# Nanobody substitutions against UPF0235 protein DD706_18810

The target is UPF0235 protein DD706_18810 from Nitrospirota.

Target sequence: MELARCVIERLEGIEIRIFIQPRASKTEMVGLHGEALKIRIASPPVDGQANAELCRYLARHVGVPQQCVQLISGFSSRQKRVFITGKTLAEIGAVLSKSPSLKNPEHPRGK

Starting nanobody binder, numbered sequentially like the target: DVQLQASGGGSVQAGGSLRLSCVASQNIEGFFLHGWYRQVPGSQRERVALIINDRTYYAGSVEGRFTISRDNAKNSIYLQMNNLKPEDSAVYYCRALDDDGYWGQGTQVTVSS

The two are predicted to dock like this:
Amino acid sequence: MELARCVIERLEGIEIRIFIQPRASKTEMVGLHGEALKIRIASPPVDGQANAELCRYLARHVGVPQQCVQLISGFSSRQKRVFITGKTLAEIGAVLSKSPSLKNPEHPRGK
Amino acid sequence: DVQLQASGGGSVQAGGSLRLSCVASQNIEGFFLHGWYRQVPGSQRERVALIINDRTYYAGSVEGRFTISRDNAKNSIYLQMNNLKPEDSAVYYCRALDDDGYWGQGTQVTVSS
């Protein structure tokens, strides 16, 4: 639902648009930032450490081996694209919906 | 806007080899996914081999027999198919994906027993 704004389903896997906030005390999903999933990253911005932490975090929370999570753009940018194989959109959506920041989707307007 | 031209299909006896080529109309080195799919009439198009960034992935039915590669200087994606079996008969389509995804028109592979 609101998750669809940051996810693109491909034949080969799921692309997720990410906005990172580095130098955090812990890595955690925060919510949506425009059409991106905002994630705080517990890492200094040194030698790609934030990229490695992001991919490790997503692999653990989605439940796939780390090689199934790849950064495909935004290597030096806060705006990143990550590609995930090995899970369906429904499976990934279920995991992401367990984040407290994402549990209250927008109410339908149809009343 | 990107055109992909697949070629190299044909008829071959079981146990034979073929090499498919896919030439792009422009540079596709920056695309994060390059691959080959195949389709038998009446079935959905299925994944055969992919390069995602620099990692390769194969369908279990072709692993050890097929090898995907690319030549960025020639804007080309290749599929080397060895030890072909009748069940490999299909139309083969190349694929390139970045922000948008593109398909070739396909090349027929027919493997006779």

All structures and binding effects here are predictions, not laboratory observations.

## 1. Tyr57→Gln

The change is Tyr57→Gln in the binder's CDR2, and the predicted verdict is stabilizing for binding. Tyrosine hydrogen-bonds to the target's Gln70 and the backbone of its Gln67, whereas glutamine only grazes target Thr85. These contacts do not explain the gain, but they suggest that the tyrosine's bonds are dispensable. This mutant becomes the baseline.

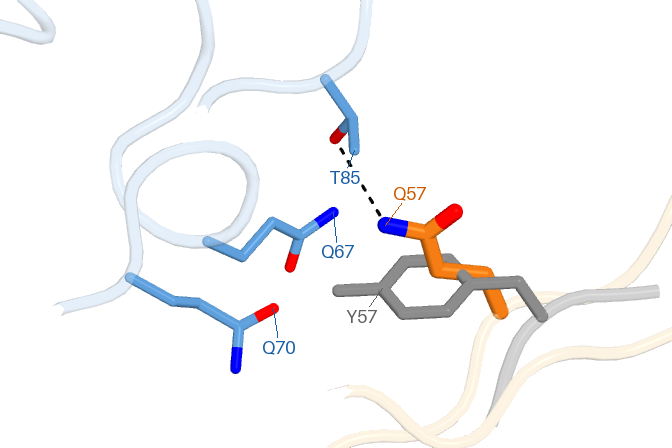
Tyr57→Gln near target Gln67, Gln70 and Thr85, with the old side chain gray, the new one orange and target residues blue. These views use one predicted model apiece and draw its polar contacts as dashes; the text counts only contacts that most of the models share.

## 2. Phe32→Gln

Introducing Phe32→Gln into the binder sharply lowers its predicted affinity. In the baseline, this CDR1 ring rests against Ile72 and Phe83, two hydrophobic residues on the target's strands. The mutant has no reliable modelled placement, probably because a polar amide covers that patch poorly. Phe32 stays.

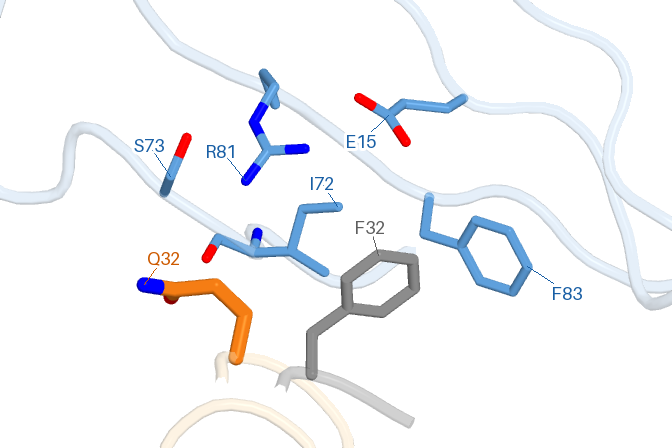
Phe32→Gln with target Glu15, Ile72, Ser73, Arg81 and Phe83.

## 3. Phe32→Leu

The Phe32→Leu mutant's predicted affinity falls steeply, and its position on the target becomes uncertain. Leucine is hydrophobic, so that property alone seems insufficient against target Ile72 and Phe83. The patch likely needs the broad, flat face of phenylalanine, which the baseline keeps.

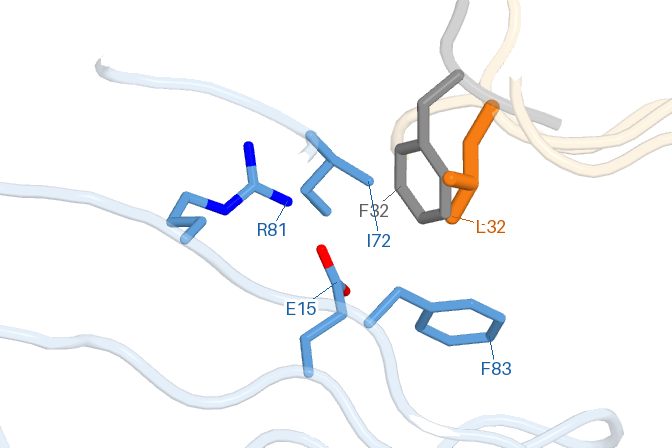
Phe32→Leu with target Glu15, Ile72, Arg81 and Phe83.

## 4. Phe32→His/Ile52→Lys

For Phe32→His/Ile52→Lys, the prediction is strongly destabilizing for binding, with no convincing bound arrangement. In the baseline, the binder's Ile52 in CDR2 touches target Gln70 and Phe83 and makes a backbone hydrogen bond to Gln70. A smaller polar ring and a positive charge now replace hydrophobic neighbors of Phe83. Either could be responsible, and neither is kept.

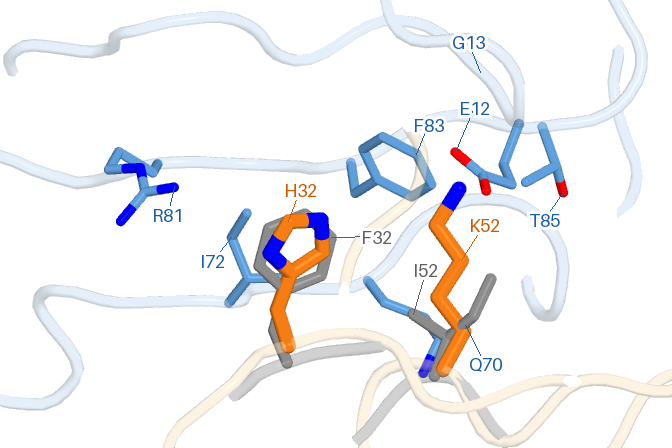
Phe32→His/Ile52→Lys laid onto the baseline's pose, with target Glu12, Gln70, Ile72, Arg81, Phe83 and Thr85.

## 5. Leu97→Asp

Putting Leu97→Asp into the binder greatly weakens predicted binding. The CDR3 leucine lies against target Arg10, and the mutant cannot be placed with confidence. Aspartate might seem a natural partner for arginine, but arginine also offers a hydrocarbon stem and a flat face for nonpolar contact. Losing that contact, perhaps with repulsion from nearby target Glu12, could explain the drop. Leu97 stays.

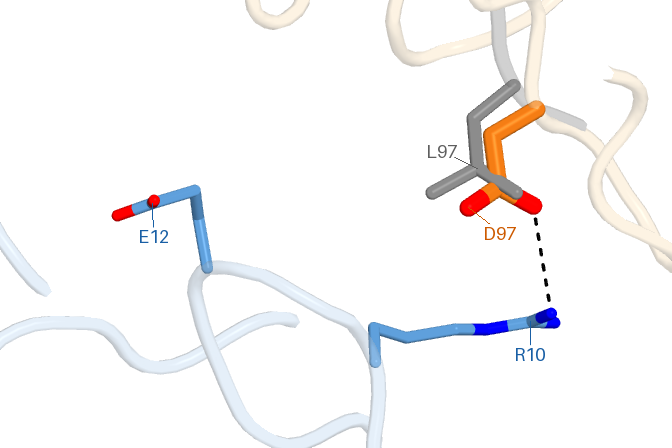
Leu97→Asp with target Arg10 and Glu12.

## 6. Ile52→Met/Leu97→Pro

The Ile52→Met/Leu97→Pro mutant's expected affinity is far below the baseline's, and no dependable complex emerges. Methionine puts a longer, flexible chain where the binder meets target Gln70 and Phe83. Proline removes the leucine's reach toward target Arg10 and constrains the CDR3 backbone. Their effects cannot be separated, and both are discarded.

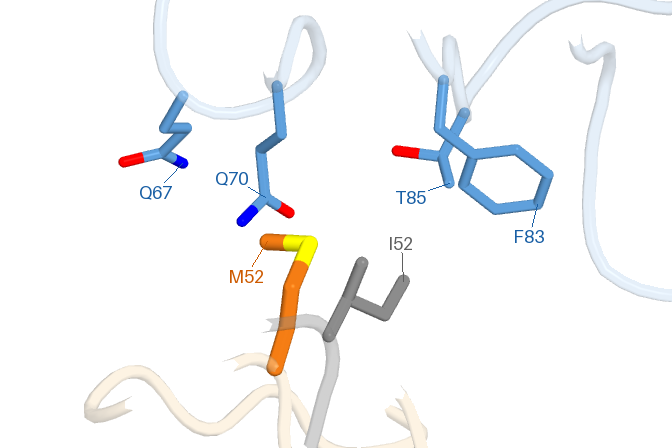
Ile52→Met, from the mutant laid onto the baseline's pose, with target Gln67, Gln70, Phe83 and Thr85.

## 7. Asn53→Ile

With Asn53→Ile in the binder's CDR2, the computed verdict is strongly stabilizing for binding. Asparagine hydrogen-bonds to the backbone of target Leu71 and touches Ile72. Isoleucine gives up the bond but keeps the Ile72 contact. An exposed hydrogen bond often earns little because water competes for both partners, so covering Ile72 with a nonpolar side chain is plausibly worth more. This mutant is the new baseline.

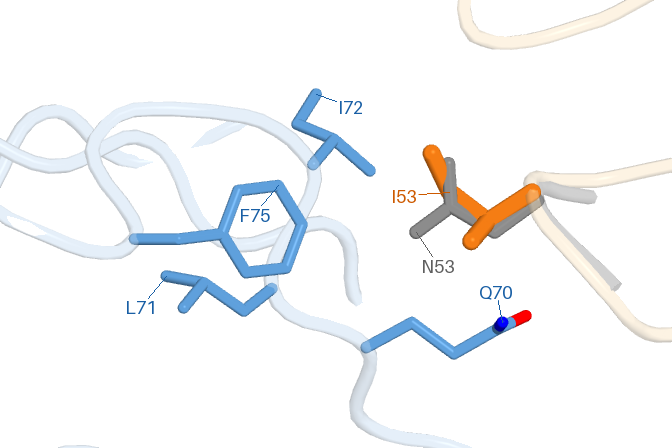
Asn53→Ile with target Gln70, Leu71, Ile72 and Phe75.

## 8. His34→Phe/Asp98→Ser

Introducing His34→Phe/Asp98→Ser raises the binder's predicted affinity. Position 34 in CDR1 makes no persistent target contact before or after. In CDR3, Ser98 loses the aspartate's salt bridge to target Arg81 but preserves the backbone hydrogen bond to Arg10.

Elsewhere, the binder's Leu33 gains contact with target Phe83, and its Arg95 settles against target Leu11 and Glu12. This suggests a subtle reseating of the interface, though neither substitution can be credited alone. Both carry forward.

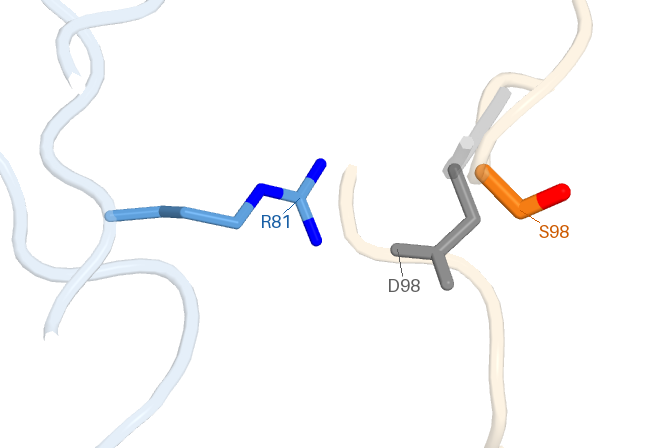
Asp98→Ser with target Arg81.

## 9. Phe32→His/Leu33→Asp/Arg95→Tyr

Predicted affinity drops heavily for Phe32→His/Leu33→Asp/Arg95→Tyr, leaving the binding geometry unresolved. Besides replacing the ring against target Ile72 and Phe83, the mutant puts a negative charge at binder position 33, beside target Glu12. It also removes the salt bridge from binder Arg95 to that glutamate. Any of these could be costly, and the baseline is unchanged.

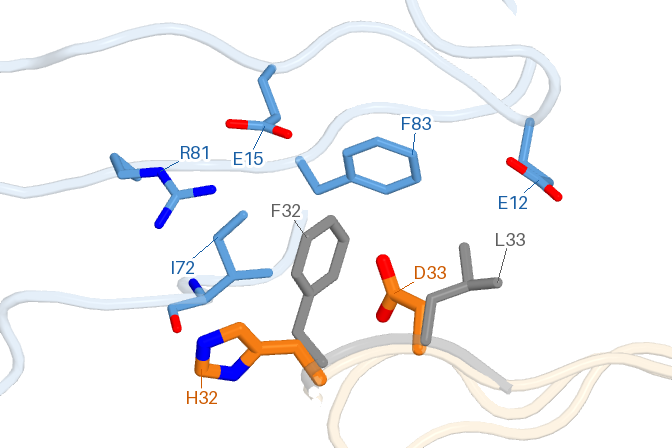
Phe32→His and Leu33→Asp, from the mutant laid onto the baseline's pose, with target Glu12, Glu15, Ile72, Arg81 and Phe83.

## 10. Leu33→His

On its own, Leu33→His is predicted to be severely destabilizing for binding, and the model finds no trustworthy fit. The binder's leucine spans target Glu12 and Phe83. Histidine could in principle hydrogen-bond to glutamate, but the site appears to prefer a compact nonpolar side chain. Leu33 remains.

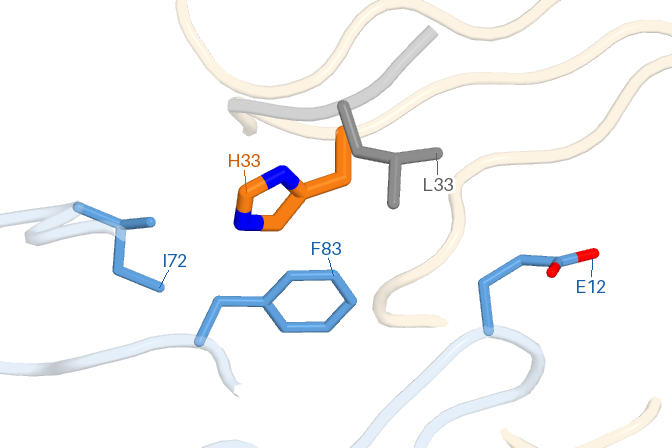
Leu33→His with target Glu12, Ile72 and Phe83.

## 11. Phe32→Ile/Leu97→Gly

Bringing Phe32→Ile/Leu97→Gly into the binder markedly lowers its expected affinity and leaves its orientation in doubt. Isoleucine offers no ring to target Ile72 and Phe83, and glycine offers no side chain to target Arg10. The loss agrees with the single substitutions at both positions, although it cannot be divided between them. Neither is adopted.

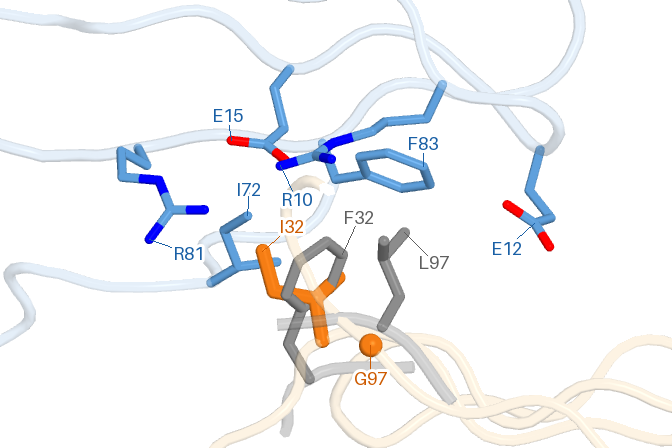
Phe32→Ile/Leu97→Gly laid onto the baseline's pose, with target Arg10, Glu12, Glu15, Ile72, Arg81 and Phe83.

## 12. Leu50→Met/Leu97→Pro/Asp100→Gly

The Leu50→Met/Leu97→Pro/Asp100→Gly mutant's computed affinity decreases greatly, without a credible bound structure. In the baseline, binder Leu50 contacts target Glu12, Leu97 leans on target Arg10, and Asp100 only brushes that arginine. Replacing Leu97 is a likely cause given the earlier mutants, but the other substitutions may contribute. The baseline stands.

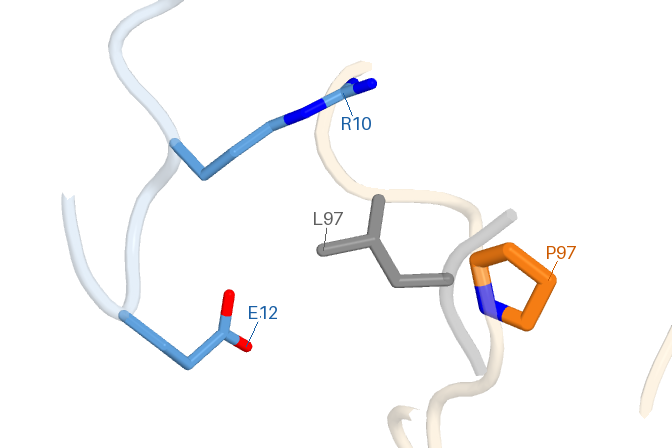
Leu97→Pro, from the mutant laid onto the baseline's pose, with target Arg10 and Glu12.

## 13. Leu33→Arg/Ile52→Trp

The predicted verdict on Leu33→Arg/Ile52→Trp is highly destabilizing for binding, with no well-defined complex. Both original binder residues touch target Phe83, and both replacements are much larger. Crowding may outweigh any attraction between the new arginine and target Glu12, though neither substitution is tested alone. The pair is dropped.

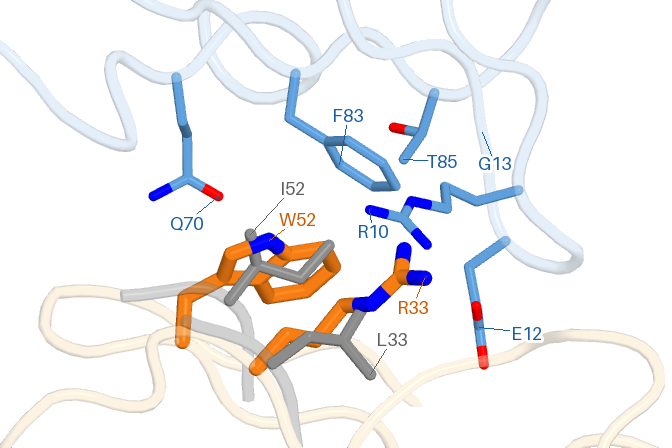
Leu33→Arg/Ile52→Trp laid onto the baseline's pose, with target Arg10, Glu12, Gly13, Gln70, Phe83 and Thr85.

## 14. Arg55→Phe/Ser98→Gly/Asp99→Glu

Introducing Arg55→Phe/Ser98→Gly/Asp99→Glu improves the binder's predicted affinity. In CDR2, Phe55 gives up the arginine's hydrogen bond to the backbone of target Gln67, keeps contact with Gln67 and Gln70, and adds Cys68. Binder Ile52 also loses its backbone bond to Gln70.

In CDR3, Gly98 and Glu99 retain their backbone hydrogen bonds to target Arg10, while the salt bridge from position 99 to target Arg81 disappears. Broader coverage by the ring may offset these losses, but its contribution is not isolated. All three substitutions enter the baseline.

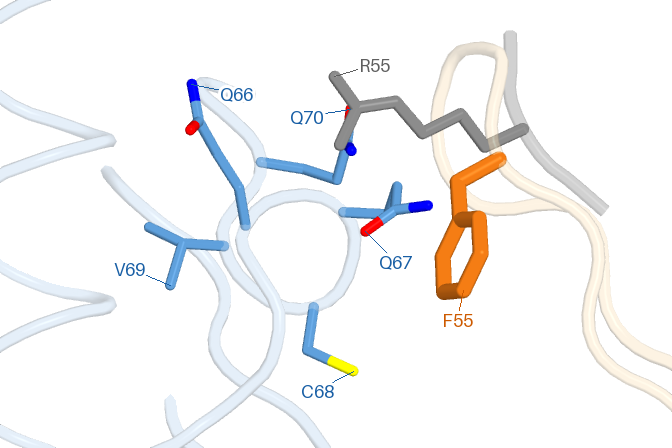
Arg55→Phe with target Gln66, Gln67, Cys68, Val69 and Gln70.

## 15. Ile52→Val

The Ile52→Val mutant's predicted affinity is roughly maintained. Valine, one carbon smaller, still touches target Gln70 but no longer reaches Phe83. That contact seems expendable when the binder keeps a similar branched, nonpolar side chain here. With no clear gain, Ile52 stays.

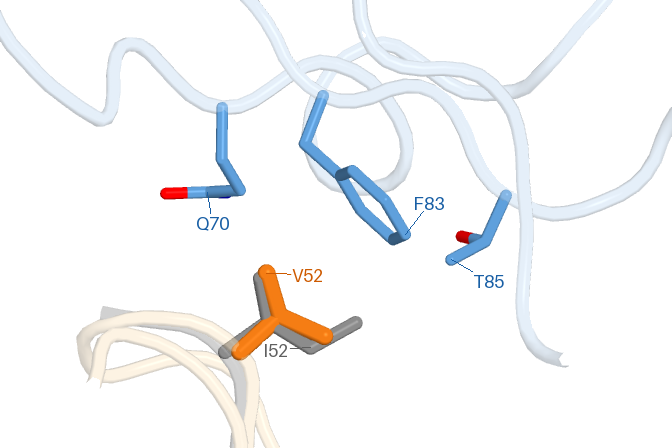
Ile52→Val with target Gln70, Phe83 and Thr85.

## 16. Phe32→His/Ile52→Thr

For Phe32→His/Ile52→Thr, the computed effect on binding is strongly destabilizing, and the binder has no secure placement. Threonine resembles the tolerated valine in shape but brings a hydroxyl toward target Gln70 and Phe83. Histidine replaces the phenylalanine against target Ile72 and Phe83, as in other mutants with large losses. That makes it the likelier cause, without clearing threonine. Neither is kept.

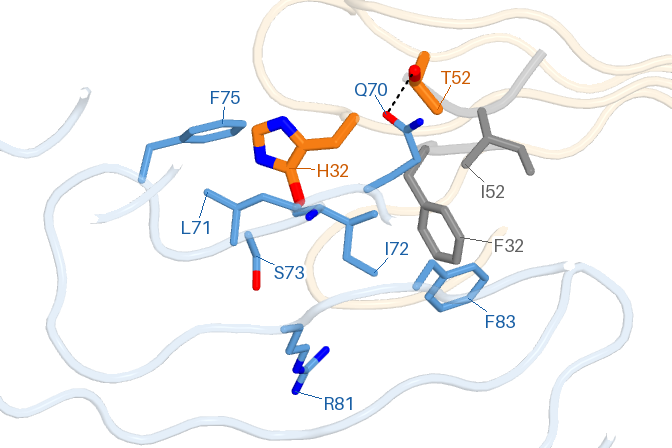
Phe32→His/Ile52→Thr with target Gln70, Leu71, Ile72, Ser73, Phe75, Arg81 and Phe83.

## What this target wants from a binder

The best design is mutant 14, which carries His34→Phe/Asn53→Ile/Arg55→Phe/Tyr57→Gln/Asp98→Gly/Asp99→Glu relative to the start. It is predicted to bind far better than the starting nanobody, with a confidently modelled interface.

Final sequence: DVQLQASGGGSVQAGGSLRLSCVASQNIEGFFLFGWYRQVPGSQRERVALIIIDFTQYAGSVEGRFTISRDNAKNSIYLQMNNLKPEDSAVYYCRALGEDGYWGQGTQVTVSS

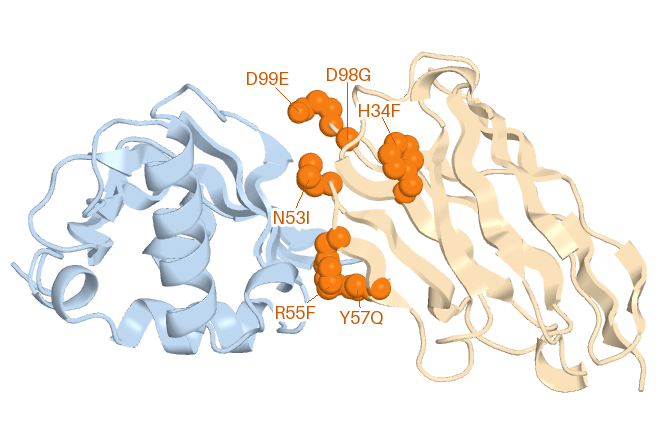
The final complex, with the target pale blue, the binder pale orange and side chains that differ from the start as orange spheres.

The predictions favor nonpolar coverage of target Ile72 and Phe83, supplied by the binder's Phe32, Leu33 and Ile53, with isoleucine or valine at position 52. Alongside them, binder Phe55 covers target Gln67, Cys68 and Gln70, and Gln57 hydrogen-bonds to target Thr85 in the final model.

At target Arg10, the predictions favor leucine at binder position 97, while positions 98 and 99 hydrogen-bond through their backbones and tolerate the side-chain changes tried. Target Glu12 forms a salt bridge with binder Arg95 and a hydrogen bond with Tyr37, and contacts Leu33, Arg47 and Leu50. Binder Tyr37, Arg95 and Trp103 also cover target Leu11. Apart from Leu33, these partners of Leu11 and Glu12 are never changed alone, so their importance is inferred from the structure.

The predictions argue against replacing binder Phe32, Leu33 or Leu97, especially with polar or charged residues. Long or bulky side chains at position 52 are also suspect, though tested only in combinations. Salt bridges to target Arg81 and several CDR2 hydrogen bonds appear dispensable, and the predictions favor well-fitted nonpolar contact over preserving them.